Substitutions in an antibody Fv against wheat ubiquitinyl hydrolase 1

The target was ubiquitinyl hydrolase 1 from Triticum: MFIIFLQINLQQGIHNTNEINKKFEHKNRLDKKDLVMLPVLDCDNVNNREGGRHYWVFNINLRDGRFEVLDSNRKLEDVDLMDTASTIVGAVCQLWRKHYPKQSIEHFQIIDIDVPKQISK

The starting Fv, numbered sequentially along each chain: VH: QVQLVQSGAEVKKPGASVKVSCKASGYYFTIGAIHWVRQAPGQGLEWMGRIILIFNHAKYAPRLQDRVTMTRDTSTSTVYMELSSLRSEDTAVYYCARQLVKIIDYWGQGTTVTVSS VL: DVVMTQSPLSLPVTLGQPASISCKSSQSLDLSEDYSLLNWFQQRPGQSPRRLIYEASNRASGVPDRFSGSGSGTDFTLKISRVEAEDVGVYYCMQDEKYPYTFGQGTRLEIK

A model of the two together, with the target as the first chain:
């Protein structure tokens, strides 16, 4: 398992792109892991911290060949979660093609995984 | 290199439907979204809607949502836009455009649809 | 819907001179004080639109540095510092802050 923290905002996209690019570098051999776990810090209000901070998890599950969304408050019927997950899929696939061109993940399907409900605050 | 190749020009009568295709190549089809934008003769651009490809989920402009449907075929890397109950004011060039992350970046060549009696 | 209003709608310019196009939105497009979801596209005669500027001021890849975008809130400007013959076409602003995405009416730039 390899962990890469994401900071994302629905309108602005991924905020820590330099750090993420370094974590995808070939020396880290993400292509040999069973799971790449991306804890996501999601700010739902672009103008201040009043939109709160919501933690959820996006997985690249290499063992099972899928992307996974683990969010205690939302499912993939939520349009904001759809938009955010699509942005993450786009970004991780671009980085994977750059650093691991022999092993594509771009055909992976995406599912949500049931998790215990998160107490907001 | 990224390409979006659209189907050819169509001539339709009022009340008919049209289905325009947009075939993507040069990237994995399920990444990002495809938007549809139309341009009536001598007029500006009108956003019609978009489909997020990995989720097969479309969102349409409210003016058109009763008449427009966007679908995908992952086996052919093609998005379709269907507009029903055609009127003369639907005469336009129809563009598909890719959004990979947050920004529309590549546009198809356009498909002319002419609605006349 | 967010209404986007461009001015002027027709812009005749002498080669080598600057050009300026205004775009005004009916609602703020700001995500923050420094961050606005306003885009500019160029459509040359007979061609598909192409991206020029995103997020009010960021030039897209391959766009010459004579193009610049500025503004915030409801007021935005596209500038061409020195107009060239290849700049002939129609310029559109577009907001992607709220669905439905909406375009300005377009500004036709011509060489006089």
């Amino acid at each position: 398992m390899f962990i890469i923290f994401l900071q994302i905002n629905l309108q602005q996209g991924i905020h820590n792109t330099n750090e993420i690019n370094k974590k995808f570098e070939h020396k880290n051999r993400l292509d040999k892991k069973d799971l790449v776990m991306l804890p996501v810090l999601d700010c739902d209000n672009v103008n201040n911290r009043e939109g709160g901070r919501h933690y959820w998890v996006f997985n690249i599950n290499l063992r099972d060949g899928r992307f996974e969304v683990l969010d205690s408050n939302r499912k993939l019927e939520d349009v904001d979660l759809m938009d955010t997950a699509s942005t993450i899929v786009g970004a991780v696939c671009q980085l994977w093609r750059k650093h691991y061109p022999k092993q594509s993940i771009e055909h992976f399907q995406i599912i949500d995984i049931d998790v215990p409900k998160q107490i907001s605050k | 290199q990224v390409q979006l190749v659209q189907s050819g020009a169509e001539v339709k009568k009022p009340g008919a439907s049209v289905k325009v295709s947009c075939k993507a190549s040069g990237y994995y089809f399920t990444i990002g979204a495809i938007h549809w934008v139309r341009q009536a003769p001598g007029q500006g651009l009108e956003w019609m809607g978009r489909i997020i490809l990995i989720f097969n989920h479309a969102k349409y402009a409210p003016r058109l949502q009763d008449r427009v449907t966007m679908t995908r075929d992952t086996s052919t890397s093609t998005v379709y836009m269907e507009l029903s109950s055609l009127r003369s004011e639907d005469t336009a060039v129809y563009y598909c455009a890719r959004q990979l992350v947050k920004i529309i970046d590549y546009w198809g060549q356009g498909t002319t649809v002419t609605v006349s009696s | 819907d967010v209404v986007m209003t461009q001015s002027p709608l027709s812009l005749p310019v002498t080669l080598g001179q600057p050009a300026s196009i205004s775009c005004k939105s009916s609602q703020s497009l700001d995500l923050s004080e420094d961050y606005s979801l306003l885009n500019w596209f160029q459509q040359r005669p007979g061609q598909s639109p192409r991206r020029l500027i995103y997020e009010a001021s960021n030039r897209a890849s391959g766009v010459p540095d004579r193009f610049s975008g500025s503004g915030s809130g409801t007021d935005f400007t596209l500038k061409i510092s020195r107009v060239e013959a290849e700049d002939v076409g129609v310029y559109y602003c577009m907001q992607d802050e709220k669905y439905p995405y909406t375009f300005g009416q377009g500004t036709r730039l011509e060489i006089k």

All structures and binding effects were computed rather than measured.

Mutant 1. For light Y35F, the model predicted essentially unaltered binding. Phenylalanine lay against target Gln12 just as tyrosine had, suggesting that the hydroxyl at this CDR-L1 position contributed little. The starting design remained the parent.

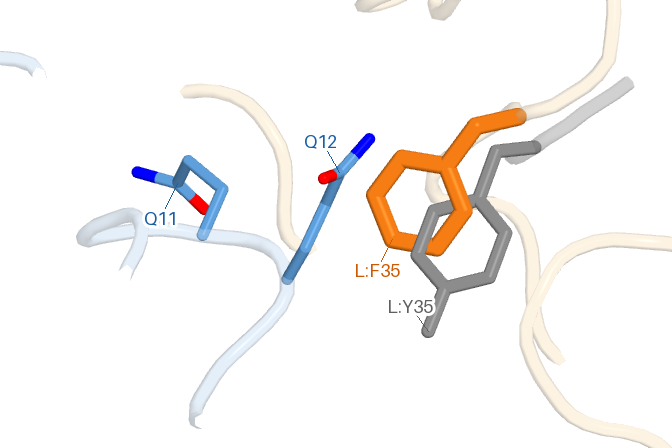
Light Y35F beside target Gln11 and Gln12, with the old side chain gray, the new one orange and target residues blue. These views use one predicted model apiece and draw its polar contacts as dashes; only those that persist from model to model count as bonds in the text.

Mutant 2. Versus the parent, heavy I54Y was predicted to bind worse. Ile54 in CDR-H2 had rested on target Val89 and Ile110, whereas the mutant could not be placed reliably. This hydrophobic patch probably suited a compact aliphatic group better than a long phenolic one.

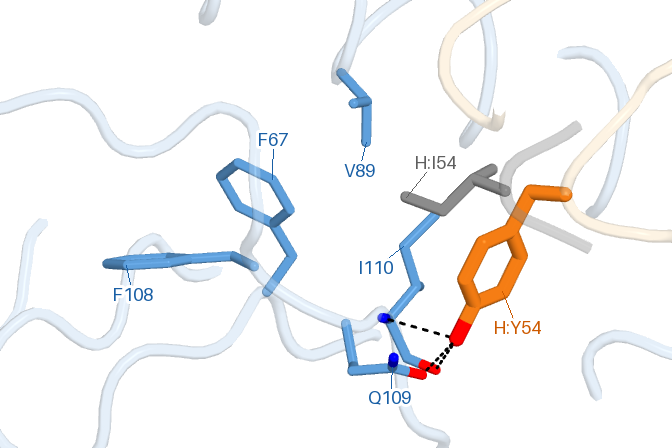
Heavy I54Y among target Phe67, Val89, Phe108 and Ile110.

Mutant 3. Where light Y35V was made, computed affinity was roughly preserved. Valine kept the contact with target Gln12, so an aromatic ring seemed dispensable. Heavy Tyr28 also reached target Arg97, and heavy Ile54 reached target Phe67, but with no net advantage the parent was retained.

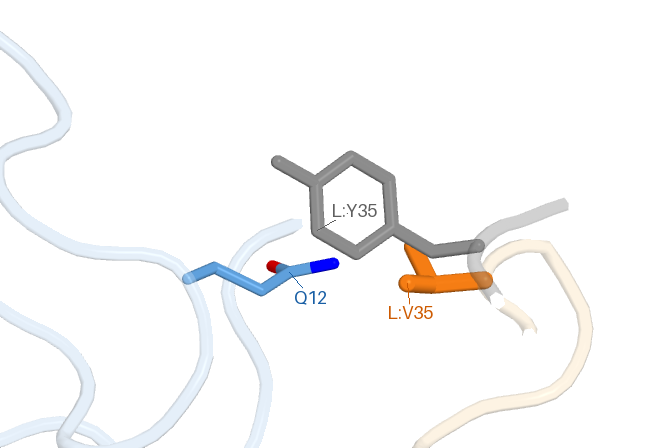
Light Y35V beside target Gln12.

Mutant 4. Heavy K102L came next, and predicted affinity was greatly lowered relative to the parent. Lys102 in CDR-H3 had hydrogen-bonded to the backbone of target Leu10 and leaned on target Gln11. No dependable binding mode emerged with leucine, plausibly because its side chain had no hydrogen-bond donor.

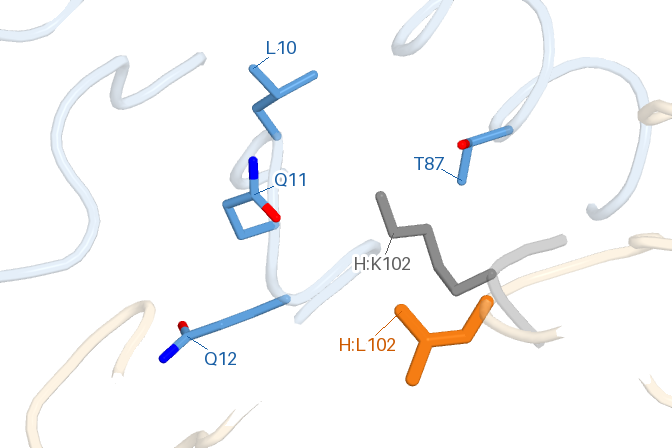
Heavy K102L laid onto the parent's pose, with target Leu10, Gln11, Gln12 and Thr87.

Mutant 5. The prediction for heavy F55N was that binding went sharply down. Phe55 in CDR-H2 had nestled among target Leu76, Met82, Ala85, Ser86 and Ile110. Small, polar asparagine presumably could not fill this largely hydrophobic site, and the modelled complex became uncertain.

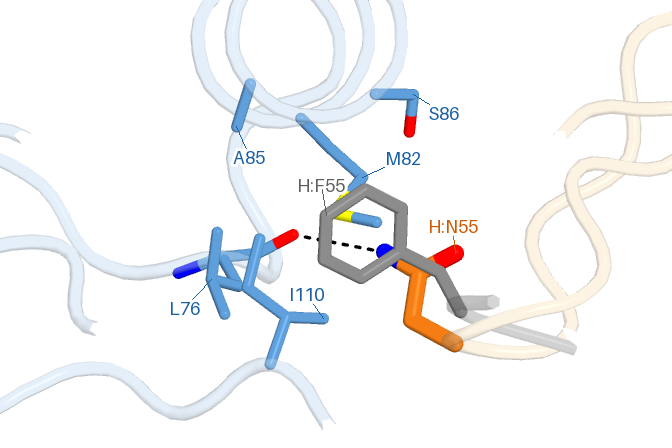
Heavy F55N among target Leu76, Met82, Ala85, Ser86 and Ile110.

Mutant 6. Model output for heavy I31D indicated severely impaired binding. Ile31 in CDR-H1 had contacted target Cys93 and Glu106, but the mutant found no convincing fit. Aspartate likely both removed nonpolar packing and brought a repelling charge toward the glutamate.

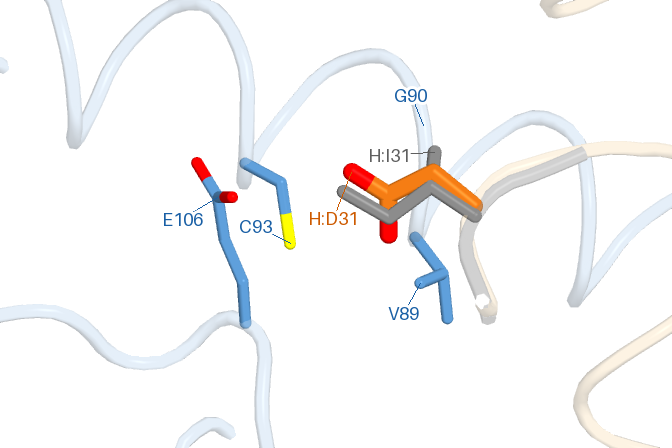
Heavy I31D laid onto the parent's pose, near target Cys93 and Glu106.

Mutant 7. Compared with the parent, heavy F55E was expected to bind far worse. The ring's contacts around target Leu76, Met82 and Ile110 gave way to an uncertain arrangement. Since neutral asparagine had also fared badly, loss of the hydrophobic ring was a simpler explanation than charge alone.

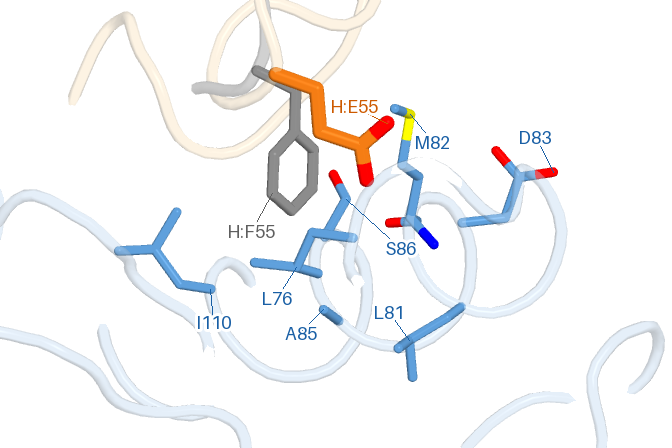
Heavy F55E laid onto the parent's pose, near target Leu76, Met82, Asp83 and Ile110.

Mutant 8. With heavy L100F, modelled affinity held about steady. Phenylalanine met target Gln94 as leucine had, while elsewhere in CDR-H3 Val101 gained contact with target Gly90, and Lys102 with target Thr87. The position apparently accepted a larger hydrophobic group without profiting from it, and the parent stood.

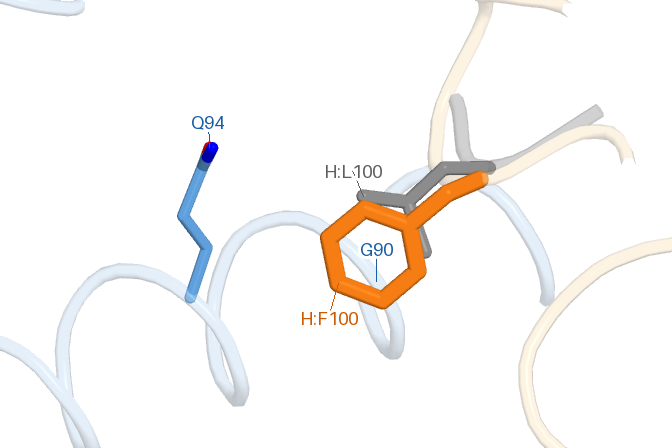
Heavy L100F beside target Gly90 and Gln94.

Mutant 9. In the case of heavy H57I, predicted affinity fell far below the parent's. His57 in CDR-H2 had lain against target Met82, and the isoleucine mutant had no well-defined placement. A flat, polar ring may have fitted beside the methionine in a way that a branched chain could not.

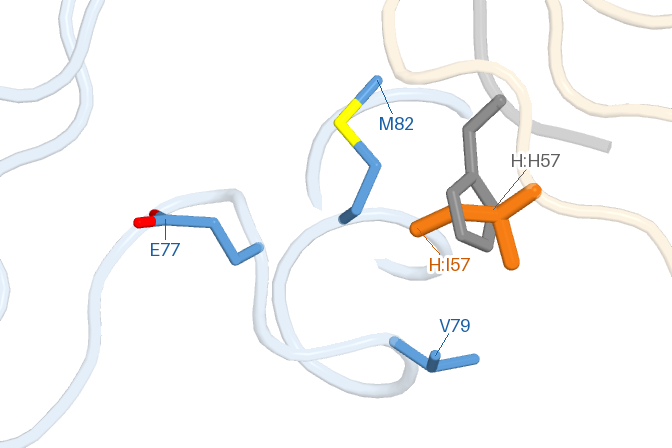
Heavy H57I near target Glu77, Val79 and Met82.

Mutant 10. The call for heavy L100D was a steep drop in predicted binding. Leucine had packed against target Gln94, but aspartate yielded no trustworthy complex. Together with the tolerance of phenylalanine, this suggested a need for nonpolar surface more than for one exact shape.

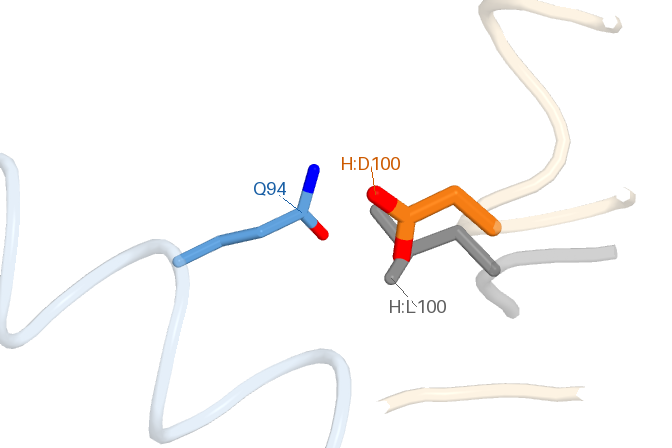
Heavy L100D laid onto the parent's pose, beside target Gln94.

Mutant 11. For heavy G32R, the model returned greatly impaired binding. Gly32 in CDR-H1 had only grazed target Ser86, and with arginine the binder's position became doubtful. There was probably too little room for a long, charged side chain so near the target helix.

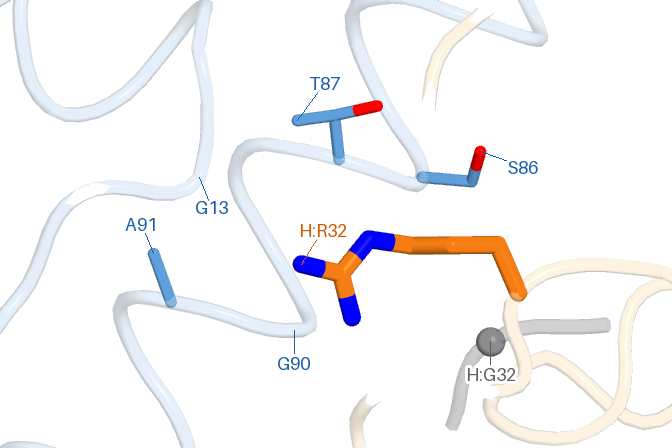
Heavy G32R near target Gly13, Ser86, Thr87, Gly90 and Ala91.

Mutant 12. Against the parent, light Y99K was predicted to bind better. Tyr99 in CDR-L3 had made no consistent target contact, whereas lysine just reached target Asp83, and heavy Lys102 gained contacts with target Gln12 and Gly13. Attraction between opposite charges may have helped even without close packing. This mutant became the parent.

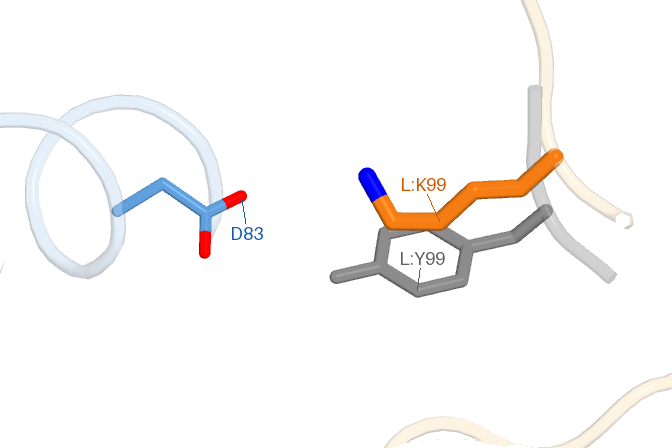
Light Y99K beside target Asp83.

Mutant 13. Where heavy I52V was made, computed affinity plunged. Ile52 in CDR-H2 had pressed against target Met82 and Asp83, while the valine mutant could not be positioned with confidence. Such sensitivity to one methylene group suggested a close fit that needed isoleucine's full reach.

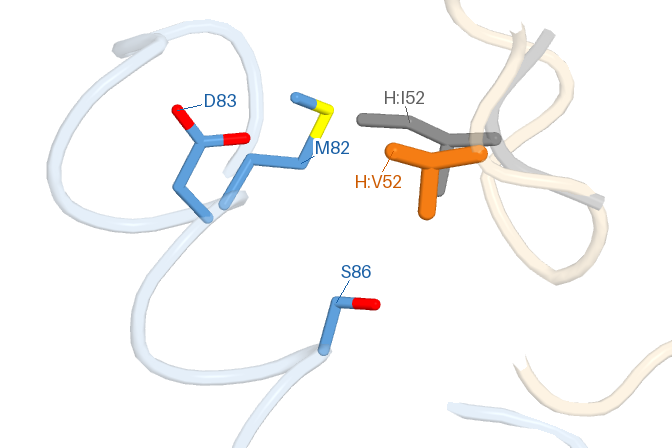
Heavy I52V beside target Met82, Asp83 and Ser86.

Mutant 14. Light Y35T followed, and predicted affinity was raised above the parent's. Tyrosine's packing against target Gln12 was replaced by a glancing contact with target Ile14. Similarly sized valine had been neutral, so threonine's combination of small size and polarity may have mattered, although valine was tried in an earlier parent. The substitution was carried forward alongside light Y99K.

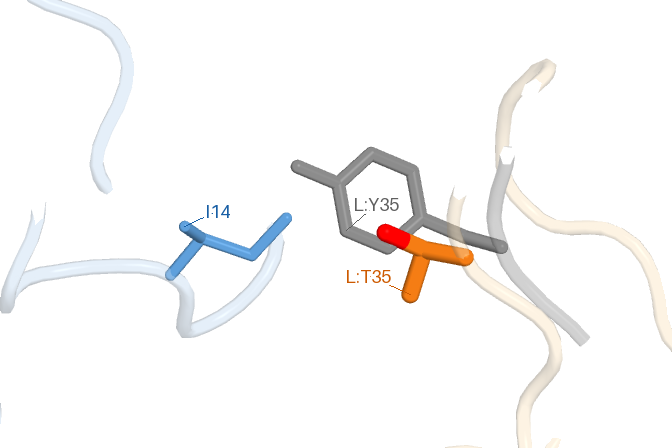
Light Y35T near target Ile14, with the old binder laid onto the new pose.

Mutant 15. The prediction for heavy I54W put binding far down. Tryptophan kept isoleucine's contact with target Ile110, hydrogen-bonded to that residue's backbone and also reached target Gln109, but heavy Phe55 lost contact with target Ala85. As with tyrosine, a bulky ring seemed ill suited here, perhaps because it disturbed neighbouring packing.

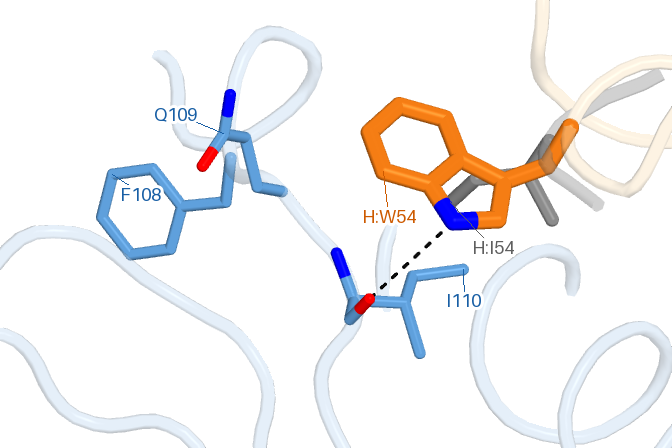
Heavy I54W beside target Phe108, Gln109 and Ile110.

Mutant 16. Model output for heavy I103T showed improved binding. Neither isoleucine nor threonine at this CDR-H3 position touched the target consistently, so the contacts did not explain the gain. The mutant became the parent, retaining both light-chain substitutions.

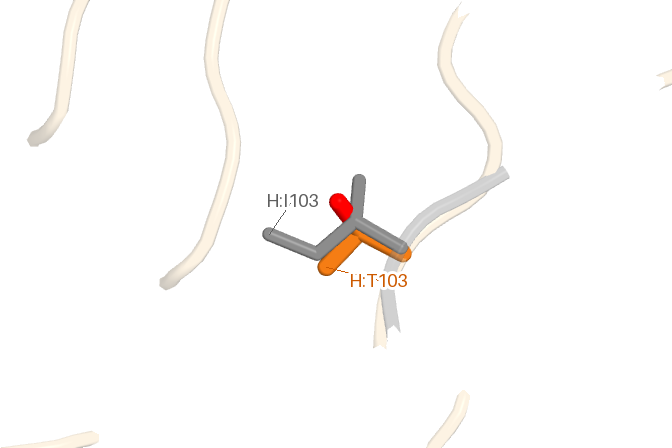
Heavy I103T, with no target residue close enough to be drawn.

Mutant 17. Versus the parent, heavy R50Y was predicted to bind far worse. Arg50 in CDR-H2 had formed a salt bridge with target Asp83, whereas tyrosine made no lasting contact and the binder shifted on the target. The charge pair had probably helped to fix its orientation. The parent was kept.

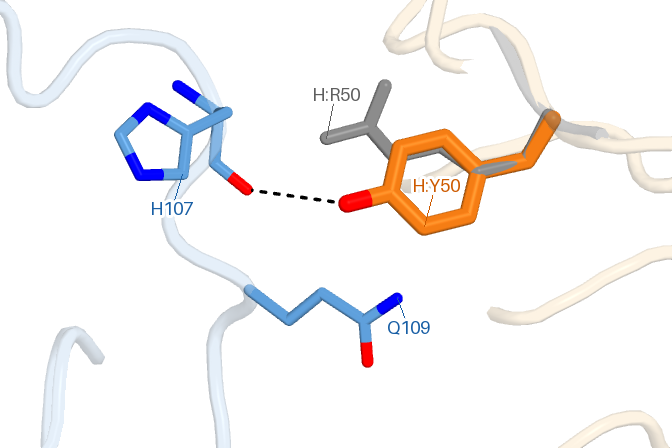
Heavy R50Y with target His107 and Gln109, the old binder laid onto the new pose.

The best design was light Y35T + light Y99K + heavy I103T. It was predicted to bind far better than the start, through a confidently modelled interface.

Its sequence was: VH: QVQLVQSGAEVKKPGASVKVSCKASGYYFTIGAIHWVRQAPGQGLEWMGRIILIFNHAKYAPRLQDRVTMTRDTSTSTVYMELSSLRSEDTAVYYCARQLVKTIDYWGQGTTVTVSS VL: DVVMTQSPLSLPVTLGQPASISCKSSQSLDLSEDTSLLNWFQQRPGQSPRRLIYEASNRASGVPDRFSGSGSGTDFTLKISRVEAEDVGVYYCMQDEKKPYTFGQGTRLEIK

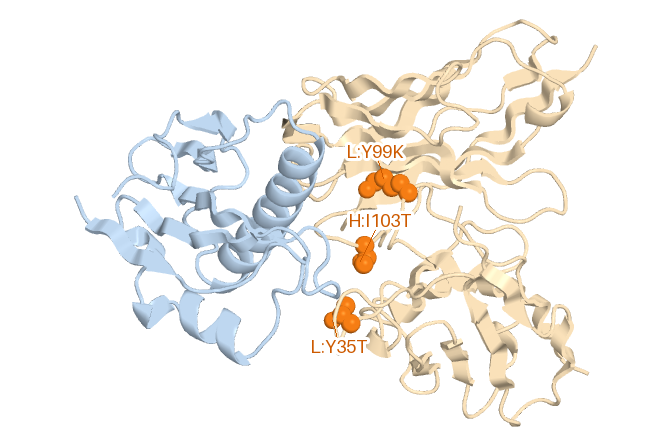
The final complex, with the target pale blue, the binder pale orange and the side chains that differ from the start as orange spheres.

The predictions favored an interface carried mainly by the heavy chain. In CDR-H2, they preferred a cationic Arg50 opposite target Asp83, the full length of Ile52 against target Met82, Asp83 and Ser86, and the ring of His57 beside target Val79 and Met82. The hydrophobic patch formed by target Leu76, Met82, Ala85 and Ile110 was best served by aromatic heavy Phe55, with compact heavy Ile54 alongside.

Elsewhere in the heavy chain, they favored nonpolar Ile31 against target Cys93 and Glu106, glycine at 32, and leucine or phenylalanine at 100 against target Gln94. Lysine was preferred to leucine at heavy 102, although its early hydrogen bond was not among the final contacts. At the margins, the preferences were lysine at light 99, near target Asp83, and threonine at light 35 and heavy 103.

The changes to avoid, by these predictions, all lay in the heavy chain: acidic residues at 31, 55 or 100, a small polar one at 55, bulky ones at 32 or 54, a shorter one at 52, isoleucine at 57, and loss of the positive charge at 50 or 102.